# An antibody Fv against a Flavobacterium ABM domain

A glutamate on one helix of the target stands out at this site: the starting antibody both packs against it and hydrogen-bonds to it. The target is an ABM domain-containing protein from Flavobacterium, and the binder is an Fv with a heavy chain (HC) and a light chain (LC), each numbered sequentially. All complexes here are modeled, and the binding outcomes drawn from them are predictions, not measurements.

Target sequence: MAIVIKFKHSNFTETKYLEAIKKLQDAGQGNPKGRSYHVCYGNNNEVDILDVWESMEDFEAFGEILIPILNSMEVKLGVPDIQNIFGIIKGY

Starting design: VH: EVQLVESGGGLVQPGRSLRLSCAASGFTLSSYVTHWVRQAPGKGLEWVSGIFKSGNYADYADSVKGRFTISRDNAKNSLYLQMNSLRAEDTALYYCAKAEGTPGTLGYYFDYWGQGTLVTVSS VL: DIQMTQSPSSLSASVGDRVTITCRASQSIDRLLNWFQHKPGKAPKLLIYGASSLYSGVPSRFSGSGSGTDFTLTISSLQPEDFATYYCQQYDQTLRRTFGQGTKLEIK

Backbone model:
């Protein structure tokens, strides 16, 4: 069952987000297995994340790579809000 | 049956090294986050170290960082704790523990522990 | 790091009593807290996970509650096998964990 995950991290700026994306890309995880959608939103000083994952297993595997990266930037990791997806309707 | 069996404890002088082993049976160790936890005589439980499922990242309590190294041998289905530069305050019963679930979610917990191996650091 | 403070440090009670043990976090941890029972000569045993969920095989006389900084473990009617030391443990997305200092529950 596909899941939607929302994160509200603390001390997580747009600059830190872009740095994290670069570090993920350098580790071969710019497009991780099982993440079908990724949105970073908010304002420059405090961004939030919305992800769509195919499974908890894929999410967990990615987390083991991401968590040390965010921790090294002194981002305080938020508790993920995880919900089942009952349907997706694509725009455009 | 899920089992975790620690070994390698003993009496050792300060400044020396020991390597603890934790043999897992009934499950594949590398499919779970695993940890070392210790209890000094007359004291409570203290987290020592943990390693992610991938084995690519490990972390340590400040009191042991730089002296202890957690590692895993998937072929032997075993977790290790290399303890260097041992101090009297490292005297404790050392447990290995298996975690279930995803770190940071409500379903994350240590569901199985070994019986522990005693390390005594004394002159 | 987050500090976890348990109260009381020790407690005497009789079989059949209702017992309450508390755990306070130095900052909000949502519901990311587990409770363990530890008896001499045995491995620690999980009782409650996610602040309030009863682990499989644990008697229903055990319950947990709380969110944020204040958490409670309740034993509704003590049995002889419940005399032990109880620990709360906080967790987060990282590998790091903090246990409370423990509450020793003794027979009166």
């Amino acid at each position: 069952m596909a899941i939607v995950i929302k994160f509200k991290h603390s001390n997580f700026t747009e600059t830190k987000y872009l740095e994290a994306i670069k570090k993920l890309q350098d580790a071969g995880q710019g497009n991780p297995k099982g993440r079908s959608y990724h949105v970073c939103y908010g304002n420059n000083n405090e961004v939030d994340i919305l992800d769509v994952w195919e499974s908890m297993e894929d999410f967990e595997a990615f987390g083991e790579i991401l968590i040390p990266i965010l921790n090294s930037m002194e981002v305080k990791l938020g508790v993920p809000d995880i919900q089942n997806i009952f349907g997706i309707i694509k725009g455009y | 049956e899920v089992q975790l069996v620690e070994s390698g404890g003993g009496l050792v002088q300060p400044g020396r090294s020991l390597r603890l082993s934790c043999a897992a049976s009934g499950f594949t160790l590398s499919s779970y986050v695993t940890h070392w936890v210790r209890q000094a005589p007359g004291k409570g439980l203290e987290w020592v170290s943990g390693i992610f499922k991938s084995g690519n990242y490990a972390d340590y309590a400040d009191s042991v960082k730089g002296r202890f190294t957690i590692s895993r041998d998937n072929a032997k289905n075993s977790l290790y704790l290399q303890m260097n530069s041992l101090r009297a305050e490292d005297t404790a019963l050392y447990y290995c523990a298996k975690a279930e679930g995803t770190p940071g979610t409500l379903g994350y917990y240590f569901d199985y522990w070994g019986q522990g191996t005693l390390v005594t650091v004394s002159s | 790091d987050i500090q976890m403070t348990q109260s009381p440090s020790s407690l005497s009670a009789s079989v059949g009593d209702r017992v309450t043990i508390t755990c306070r976090a130095s900052q909000s941890i949502d519901r990311l807290l587990n409770w363990f029972q530890h008896k001499p000569g045995k491995a620690p045993k999980l009782l409650i996970y996610g602040a309030s969920s009863l682990y499989s095989g644990v008697p229903s006389r055990f319950s947990g509650s709380g969110s944020g900084t204040d958490f409670t473990l309740t034993i509704s009617s003590l049995q002889p096998e419940d005399f032990a030391t109880y620990y709360c443990q906080q967790y987060d997305q990282t590998l790091r964990r903090t246990f409370g200092q423990g509450t020793k529950l003794e027979i009166k």

That glutamate is Glu64, which meets HC Phe52, Lys53 and Ser54. Along the same helical face, target Glu60 pairs with HC Lys53 and Thr102, Ile67 meets HC Phe52 and LC Gln93, and Pro68 lies against HC Phe52 and Tyr57. The light chain also reaches a target loop running from Lys76 to Pro80. Each mutant is built on the best design so far and compared with it.

## The helix and the neighboring loop

The first mutant combines HC p.Phe52Trp, p.Ser54Arg and p.Gly104Thr, and the calculation strongly disfavors it. No reliable pose emerges. Originally HC Phe52 rests on target Glu64, Ile67 and Pro68, while HC Ser54 hydrogen-bonds to Glu64. Larger side chains may crowd this area, but no single swap can be blamed.

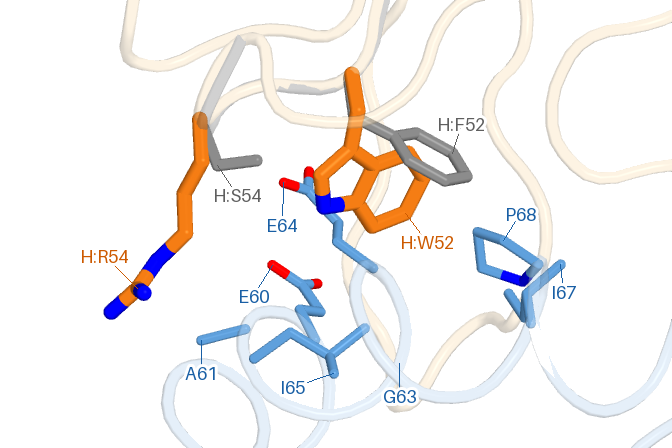
HC p.Phe52Trp and p.Ser54Arg laid onto the earlier pose near target Glu64, Ile67 and Pro68, with old side chains gray, new ones orange and target residues blue. In every panel, a dashed line is a polar contact in that particular model; the text counts only contacts that most of the models share.

LC p.Gln93Lys is also heavily disfavored, and the model cannot place this Fv with confidence. The glutamine packs on target Ile67 and Leu77 and hydrogen-bonds to the Gly78 backbone. A neutral amide plausibly suits this largely nonpolar spot better than a charge does.

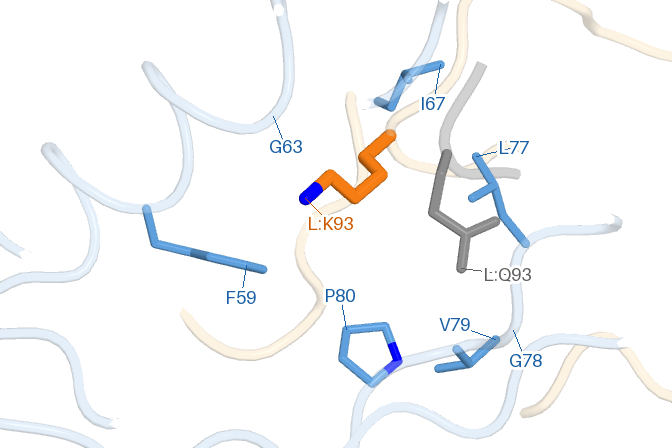
LC p.Gln93Lys beside target Ile67, Leu77 and Gly78.

With LC p.Leu32Tyr, the calculation disfavors the mutant. The leucine lies against target Val79, whereas the tyrosine version has no dependable pose from which to read a cause. The starting design stays in place.

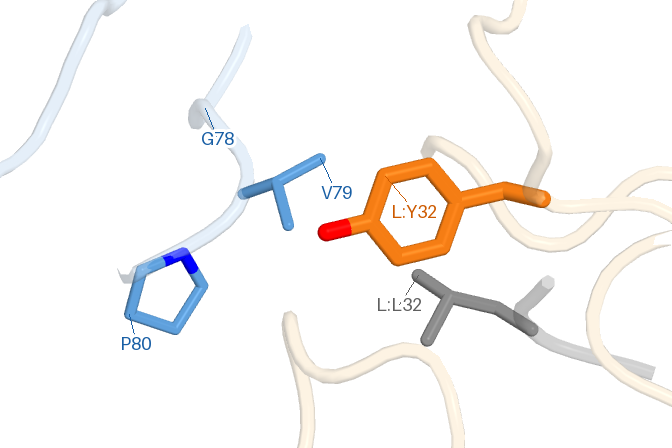
LC p.Leu32Tyr near target Gly78, Val79 and Pro80.

HC p.Ser54Tyr, HC p.Gly104Leu and LC p.Thr94Ser together are favored by the calculation and become the best design so far. HC Gly104 only grazes target Val79 and Pro80, but in the shifted pose the leucine packs on Phe59, Gly63 and Ile67. HC Tyr54 covers target Glu60, Ala61 and Glu64, hydrogen-bonds to Glu60 and keeps the backbone bond to Glu64. LC Ser94 remains peripheral.

HC Gly55 and Asn56 gain hydrogen bonds to the helix, while some packing is lost, including LC Asp30 on target Val79. Burying nonpolar surface under the leucine is an attractive explanation, though the swaps are not separated.

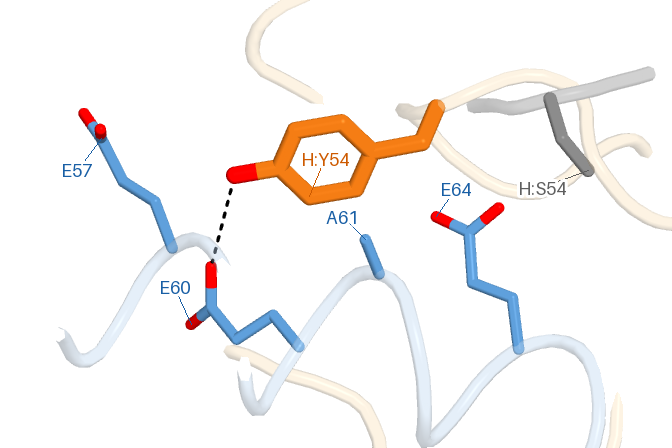
HC p.Ser54Tyr with target Glu57, Glu60, Ala61 and Glu64.

## CDR-H2 and the light-chain rim

LC p.Ser94Asn comes out disfavored. Both side chains merely brush target Ile67 and Asn71, so the contacts do not explain the result.

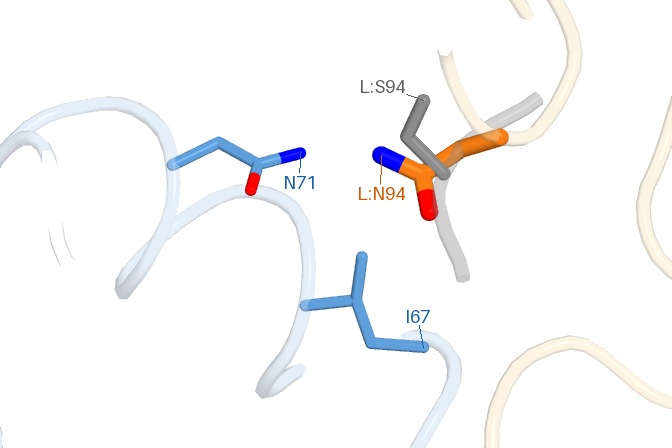
LC p.Ser94Asn near target Ile67 and Asn71.

For HC p.Phe52Ile, p.Lys53Asn and p.Gly55Asp, the calculation is strongly unfavorable, with no trustworthy pose. The swaps remove the ring that packs on target Glu64 and the lysine that forms a salt bridge with Glu60. They also put a carboxylate where the glycine backbone bonds to Glu64. Making the loop more negative against an acidic helix is a likely part of the cost.

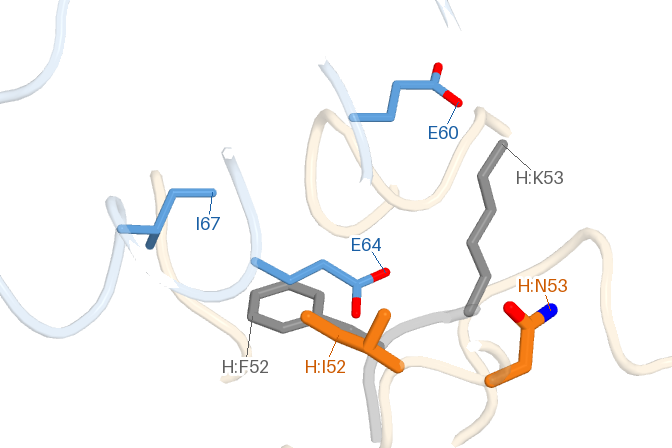
HC p.Phe52Ile and p.Lys53Asn laid onto the earlier pose beside target Glu60, Glu64 and Ile67.

A mutant carrying HC p.Tyr54His, HC p.Tyr57Ile and LC p.Gln93Arg is disfavored. The histidine keeps the tyrosine's packing but hydrogen-bonds to target Glu64 instead of Glu60. HC Ile57 meets target Ile65 in place of Pro68, and HC Asn56 loses its bonds to the helix. LC Arg93 spreads across target Leu77, Gly78 and Val79 and bonds to the Leu77 backbone, yet this wider contact does not rescue the combination.

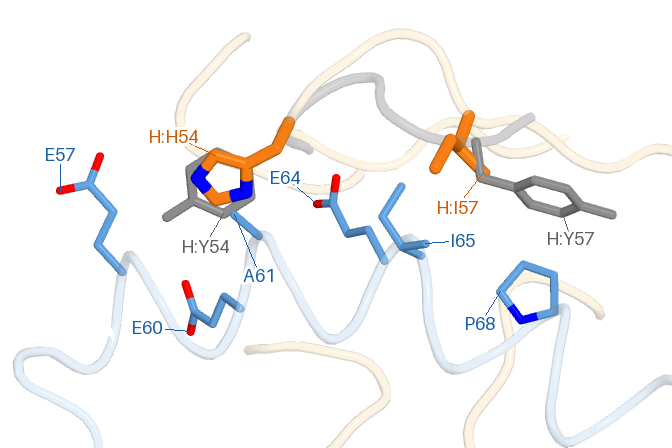
HC p.Tyr54His and p.Tyr57Ile along target Glu60, Glu64, Ile65 and Pro68.

The calculation likewise disfavors HC p.Tyr54Arg, HC p.Leu104His and LC p.Ser94Gln. The arginine forms a salt bridge with target Glu64, and the glutamine hydrogen-bonds to Asn71. However, the pose shifts, HC Gly55 and Asn56 lose their bonds, and HC His104 sits on target Leu77 and Gly78, away from the leucine's patch at Phe59 and Ile67. The new polar contacts may not repay these losses.

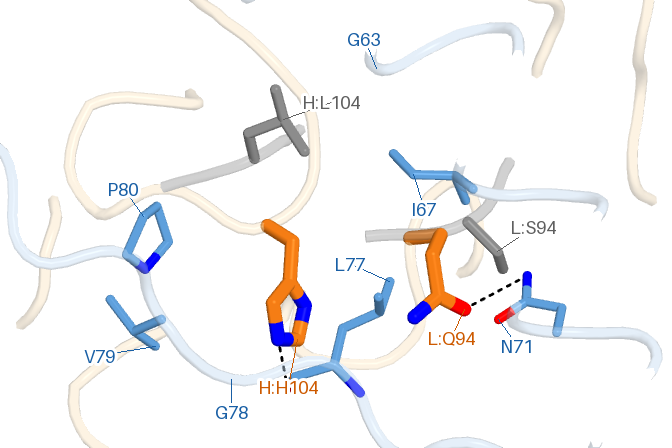
HC p.Leu104His and LC p.Ser94Gln among target Ile67, Asn71, Leu77 and Gly78.

## CDR-L1 and the tip of CDR-H3

LC p.Leu32Tyr, tried on the current background, is favored and carried forward. Here the leucine has no steady contact, and the tyrosine reaches target Val79. As the pose shifts, LC Asp30 returns to Val79, HC Phe52 returns to Pro68, and LC Asp92 gains a salt bridge with target Lys76. HC Tyr54 loses its bond to Glu60, and HC Asn56 its bonds to the helix. The same swap is disfavored in the starting design, so its value apparently depends on how the rest of the Fv sits.

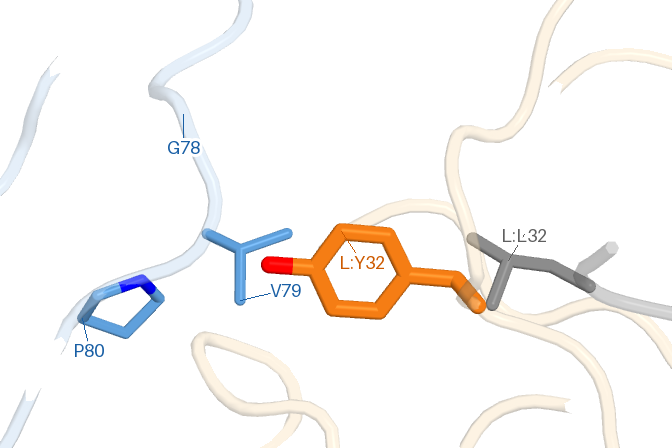
LC p.Leu32Tyr beside target Gly78, Val79 and Pro80.

HC p.Tyr54Met, p.Thr102Pro and p.Leu104Val are sharply disfavored as a set. No convincing pose is found. Proline could constrain CDR-H3 where the threonine meets target Glu60, and valine may be too short to reach Phe59 and Ile67, but neither idea is tested alone.

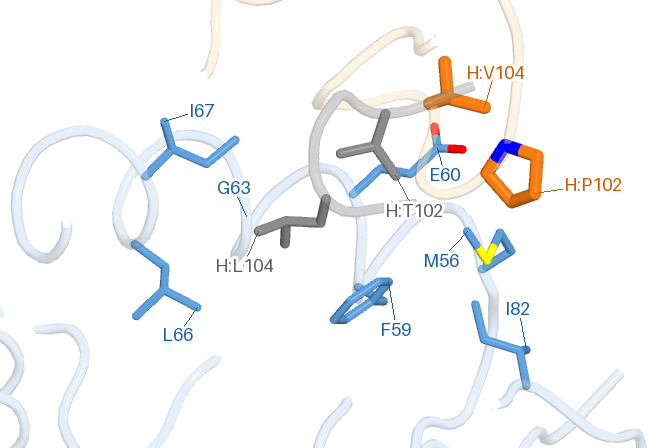
HC p.Thr102Pro and p.Leu104Val laid onto the earlier pose near target Phe59, Glu60 and Ile67.

The calculation favors HC p.Thr102Phe, which joins the best design so far. The threonine packs only on target Glu60, while the ring extends over Glu60, Gly63, Glu64 and Ile67. LC Gln93 also regains its bond to the Gly78 backbone. Because glycine has no side chain, Gly63 probably leaves a shallow hollow in the helix that a flat, nonpolar ring can cover.

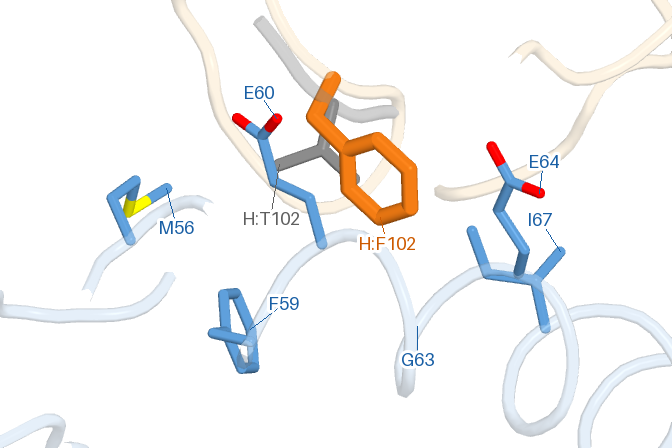
HC p.Thr102Phe against target Glu60, Gly63, Glu64 and Ile67.

Restoring the starting residues with HC p.Tyr54Ser, HC p.Leu104Gly and LC p.Ser94Thr is strongly disfavored. The serine hydrogen-bonds to target Glu64 and the threonine to Asn71, but the glycine cannot replace the leucine's packing on Phe59 and Ile67. The pose moves, costing HC Pro103 its contact with Ile67 and LC Asp30 and Gln93 their contacts with Val79 and Gly78. At least one of the three replaced residues matters to the prediction.

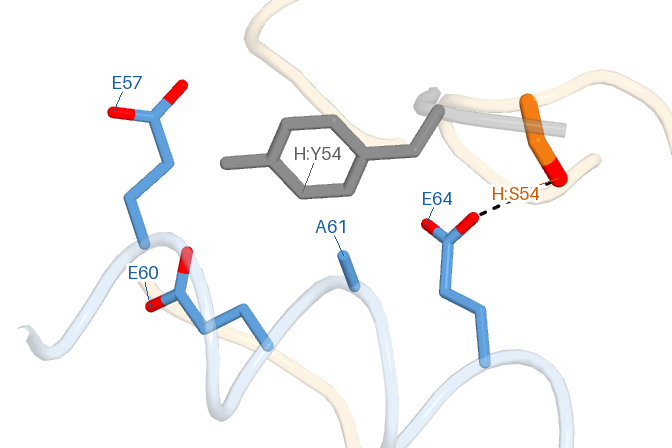
HC p.Tyr54Ser with target Glu57, Glu60, Ala61 and Glu64.

HC p.Phe102Leu, p.Pro103Arg and p.Thr105Asp also leave a mutant that the calculation heavily disfavors. Neither the leucine nor the aspartate holds a steady contact, and the arginine only skims target Val79, whereas the proline packs on Ile67. In the altered pose, HC Phe52 and Leu104 lose Ile67, and HC Leu106 loses Val79. New hydrogen bonds from HC Tyr54 and Asn56 seem a poor exchange for so much nonpolar packing.

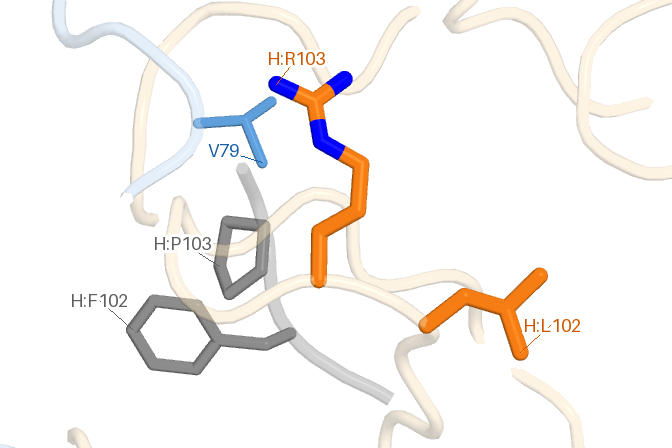
HC p.Phe102Leu and p.Pro103Arg near target Val79, with the old binder laid onto the new pose.

## Around Glu64 and along CDR-H3

The combination of HC p.Val33Ile, HC p.Tyr54Ser and LC p.Arg97Val is favored, and all three are kept. The serine trades the tyrosine's broad packing for a side-chain hydrogen bond to target Glu64. HC Ile33 just reaches Glu64, LC position 97 has no steady contact before or after, and LC Gln93 gains a backbone bond to target Asn71. The contacts do not single out a cause. Since HC Ser54 is acceptable here, the earlier triple reversion more likely suffers from losing HC Leu104, though LC position 94 may contribute.

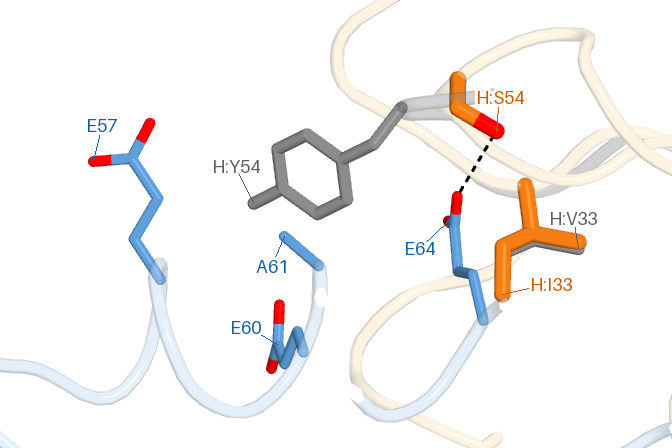
HC p.Tyr54Ser and p.Val33Ile near target Glu60, Ala61 and Glu64.

HC p.Phe102Tyr, HC p.Leu104Asn and LC p.Tyr32Phe are strongly disfavored by the calculation. HC Tyr102 hydrogen-bonds to target Glu64 but no longer covers Gly63 or Ile67. HC Asn104 keeps Ile67 and loses Phe59, while LC Phe32 retains Val79 and adds Gly78. The more polar CDR-H3 tip is the likelier cause.

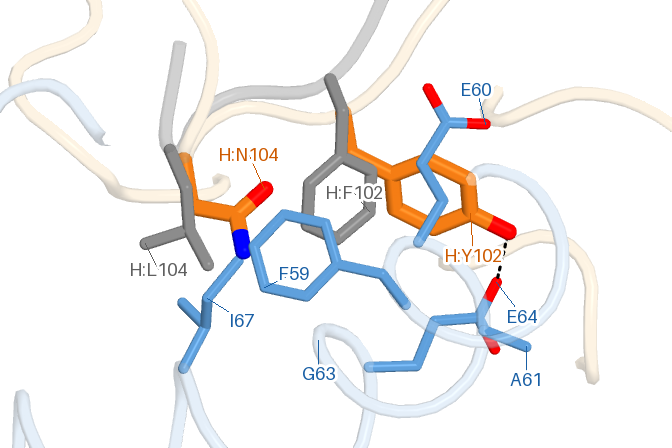
HC p.Phe102Tyr and p.Leu104Asn by target Phe59, Gly63, Glu64 and Ile67.

On its own, HC p.Phe102Tyr is again strongly disfavored. The ring still packs on target Glu60, Gly63 and Ile67, and hydrogen bonds form to the backbone of Gly63 and Glu64. Packing on Glu64 is lost, however, as are the bonds from LC Gln93 and Ser94 to target Asn71. One added hydroxyl is enough for a large predicted penalty, perhaps because accommodating it disturbs the fit across both chains.

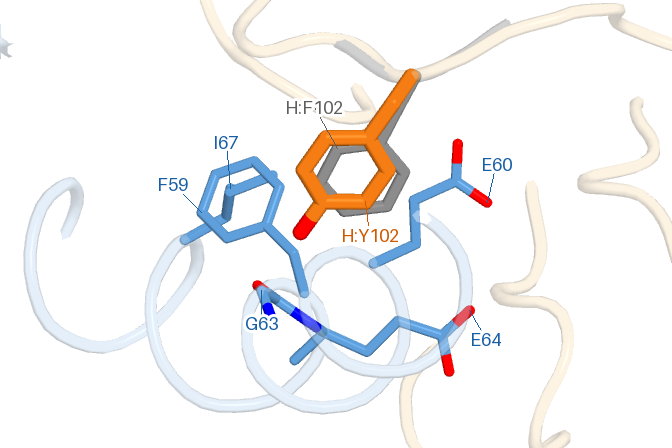
HC p.Phe102Tyr against target Glu60, Gly63, Glu64 and Ile67.

The calculation is essentially indifferent to HC p.Glu100Asp. Neither residue has a steady target contact and the charge is unchanged, so the glutamate stays.

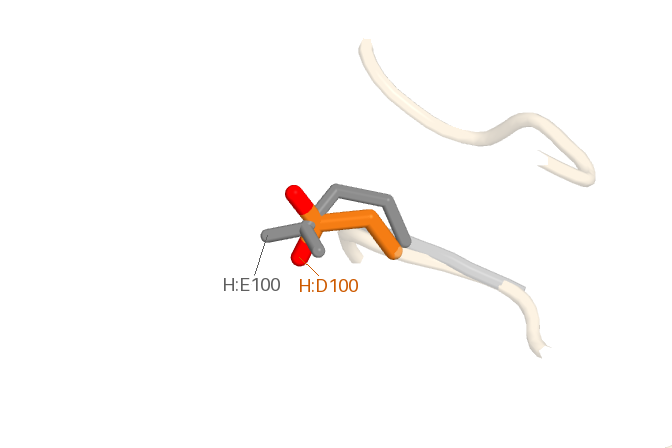
HC p.Glu100Asp, with no target residue close enough to be drawn.

## What this target wants from a binder

The best design overall carries HC p.Val33Ile, p.Thr102Phe and p.Gly104Leu with LC p.Leu32Tyr, p.Thr94Ser and p.Arg97Val. The calculation strongly favors it over the start and models its interface with confidence.

Final design: VH: EVQLVESGGGLVQPGRSLRLSCAASGFTLSSYITHWVRQAPGKGLEWVSGIFKSGNYADYADSVKGRFTISRDNAKNSLYLQMNSLRAEDTALYYCAKAEGFPLTLGYYFDYWGQGTLVTVSS VL: DIQMTQSPSSLSASVGDRVTITCRASQSIDRYLNWFQHKPGKAPKLLIYGASSLYSGVPSRFSGSGSGTDFTLTISSLQPEDFATYYCQQYDQSLRVTFGQGTKLEIK

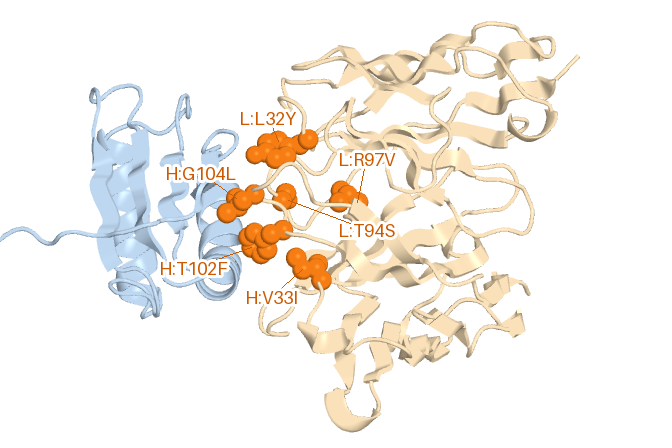
The whole final complex, with the target pale blue, the binder pale orange and side chains that differ from the start as orange spheres.

The predictions favor a nonpolar CDR-H3 tip over target Phe59, Gly63 and Ile67. HC Phe102 has the clearest support, from single swaps. HC Pro103 and Leu104 complete that packing, although they are only changed in combinations.

On the acidic part of the helix, the favored design keeps HC Lys53 for Glu60 and a hydrogen-bonding residue at HC 54 for Glu64, where serine and tyrosine both appear in favored mutants. Aromatic HC Phe52 and Tyr57 cover Pro68. At the target loop, LC Tyr32, LC Asp30 and HC Leu106 pack on Val79, with the tyrosine helping only on a suitable background. LC Asp92 pairs with Lys76, neutral LC Gln93 bonds to the Leu77 and Gly78 backbone, and small LC Ser94 bonds to Asn71.

The predictions argue against tyrosine at HC 102, lysine at LC 93 and asparagine at LC 94. With less certainty, they also discourage small or polar residues at HC 104 and added negative charge in CDR-H2. Above all, they disfavor trading nonpolar packing on the helix for extra hydrogen bonds.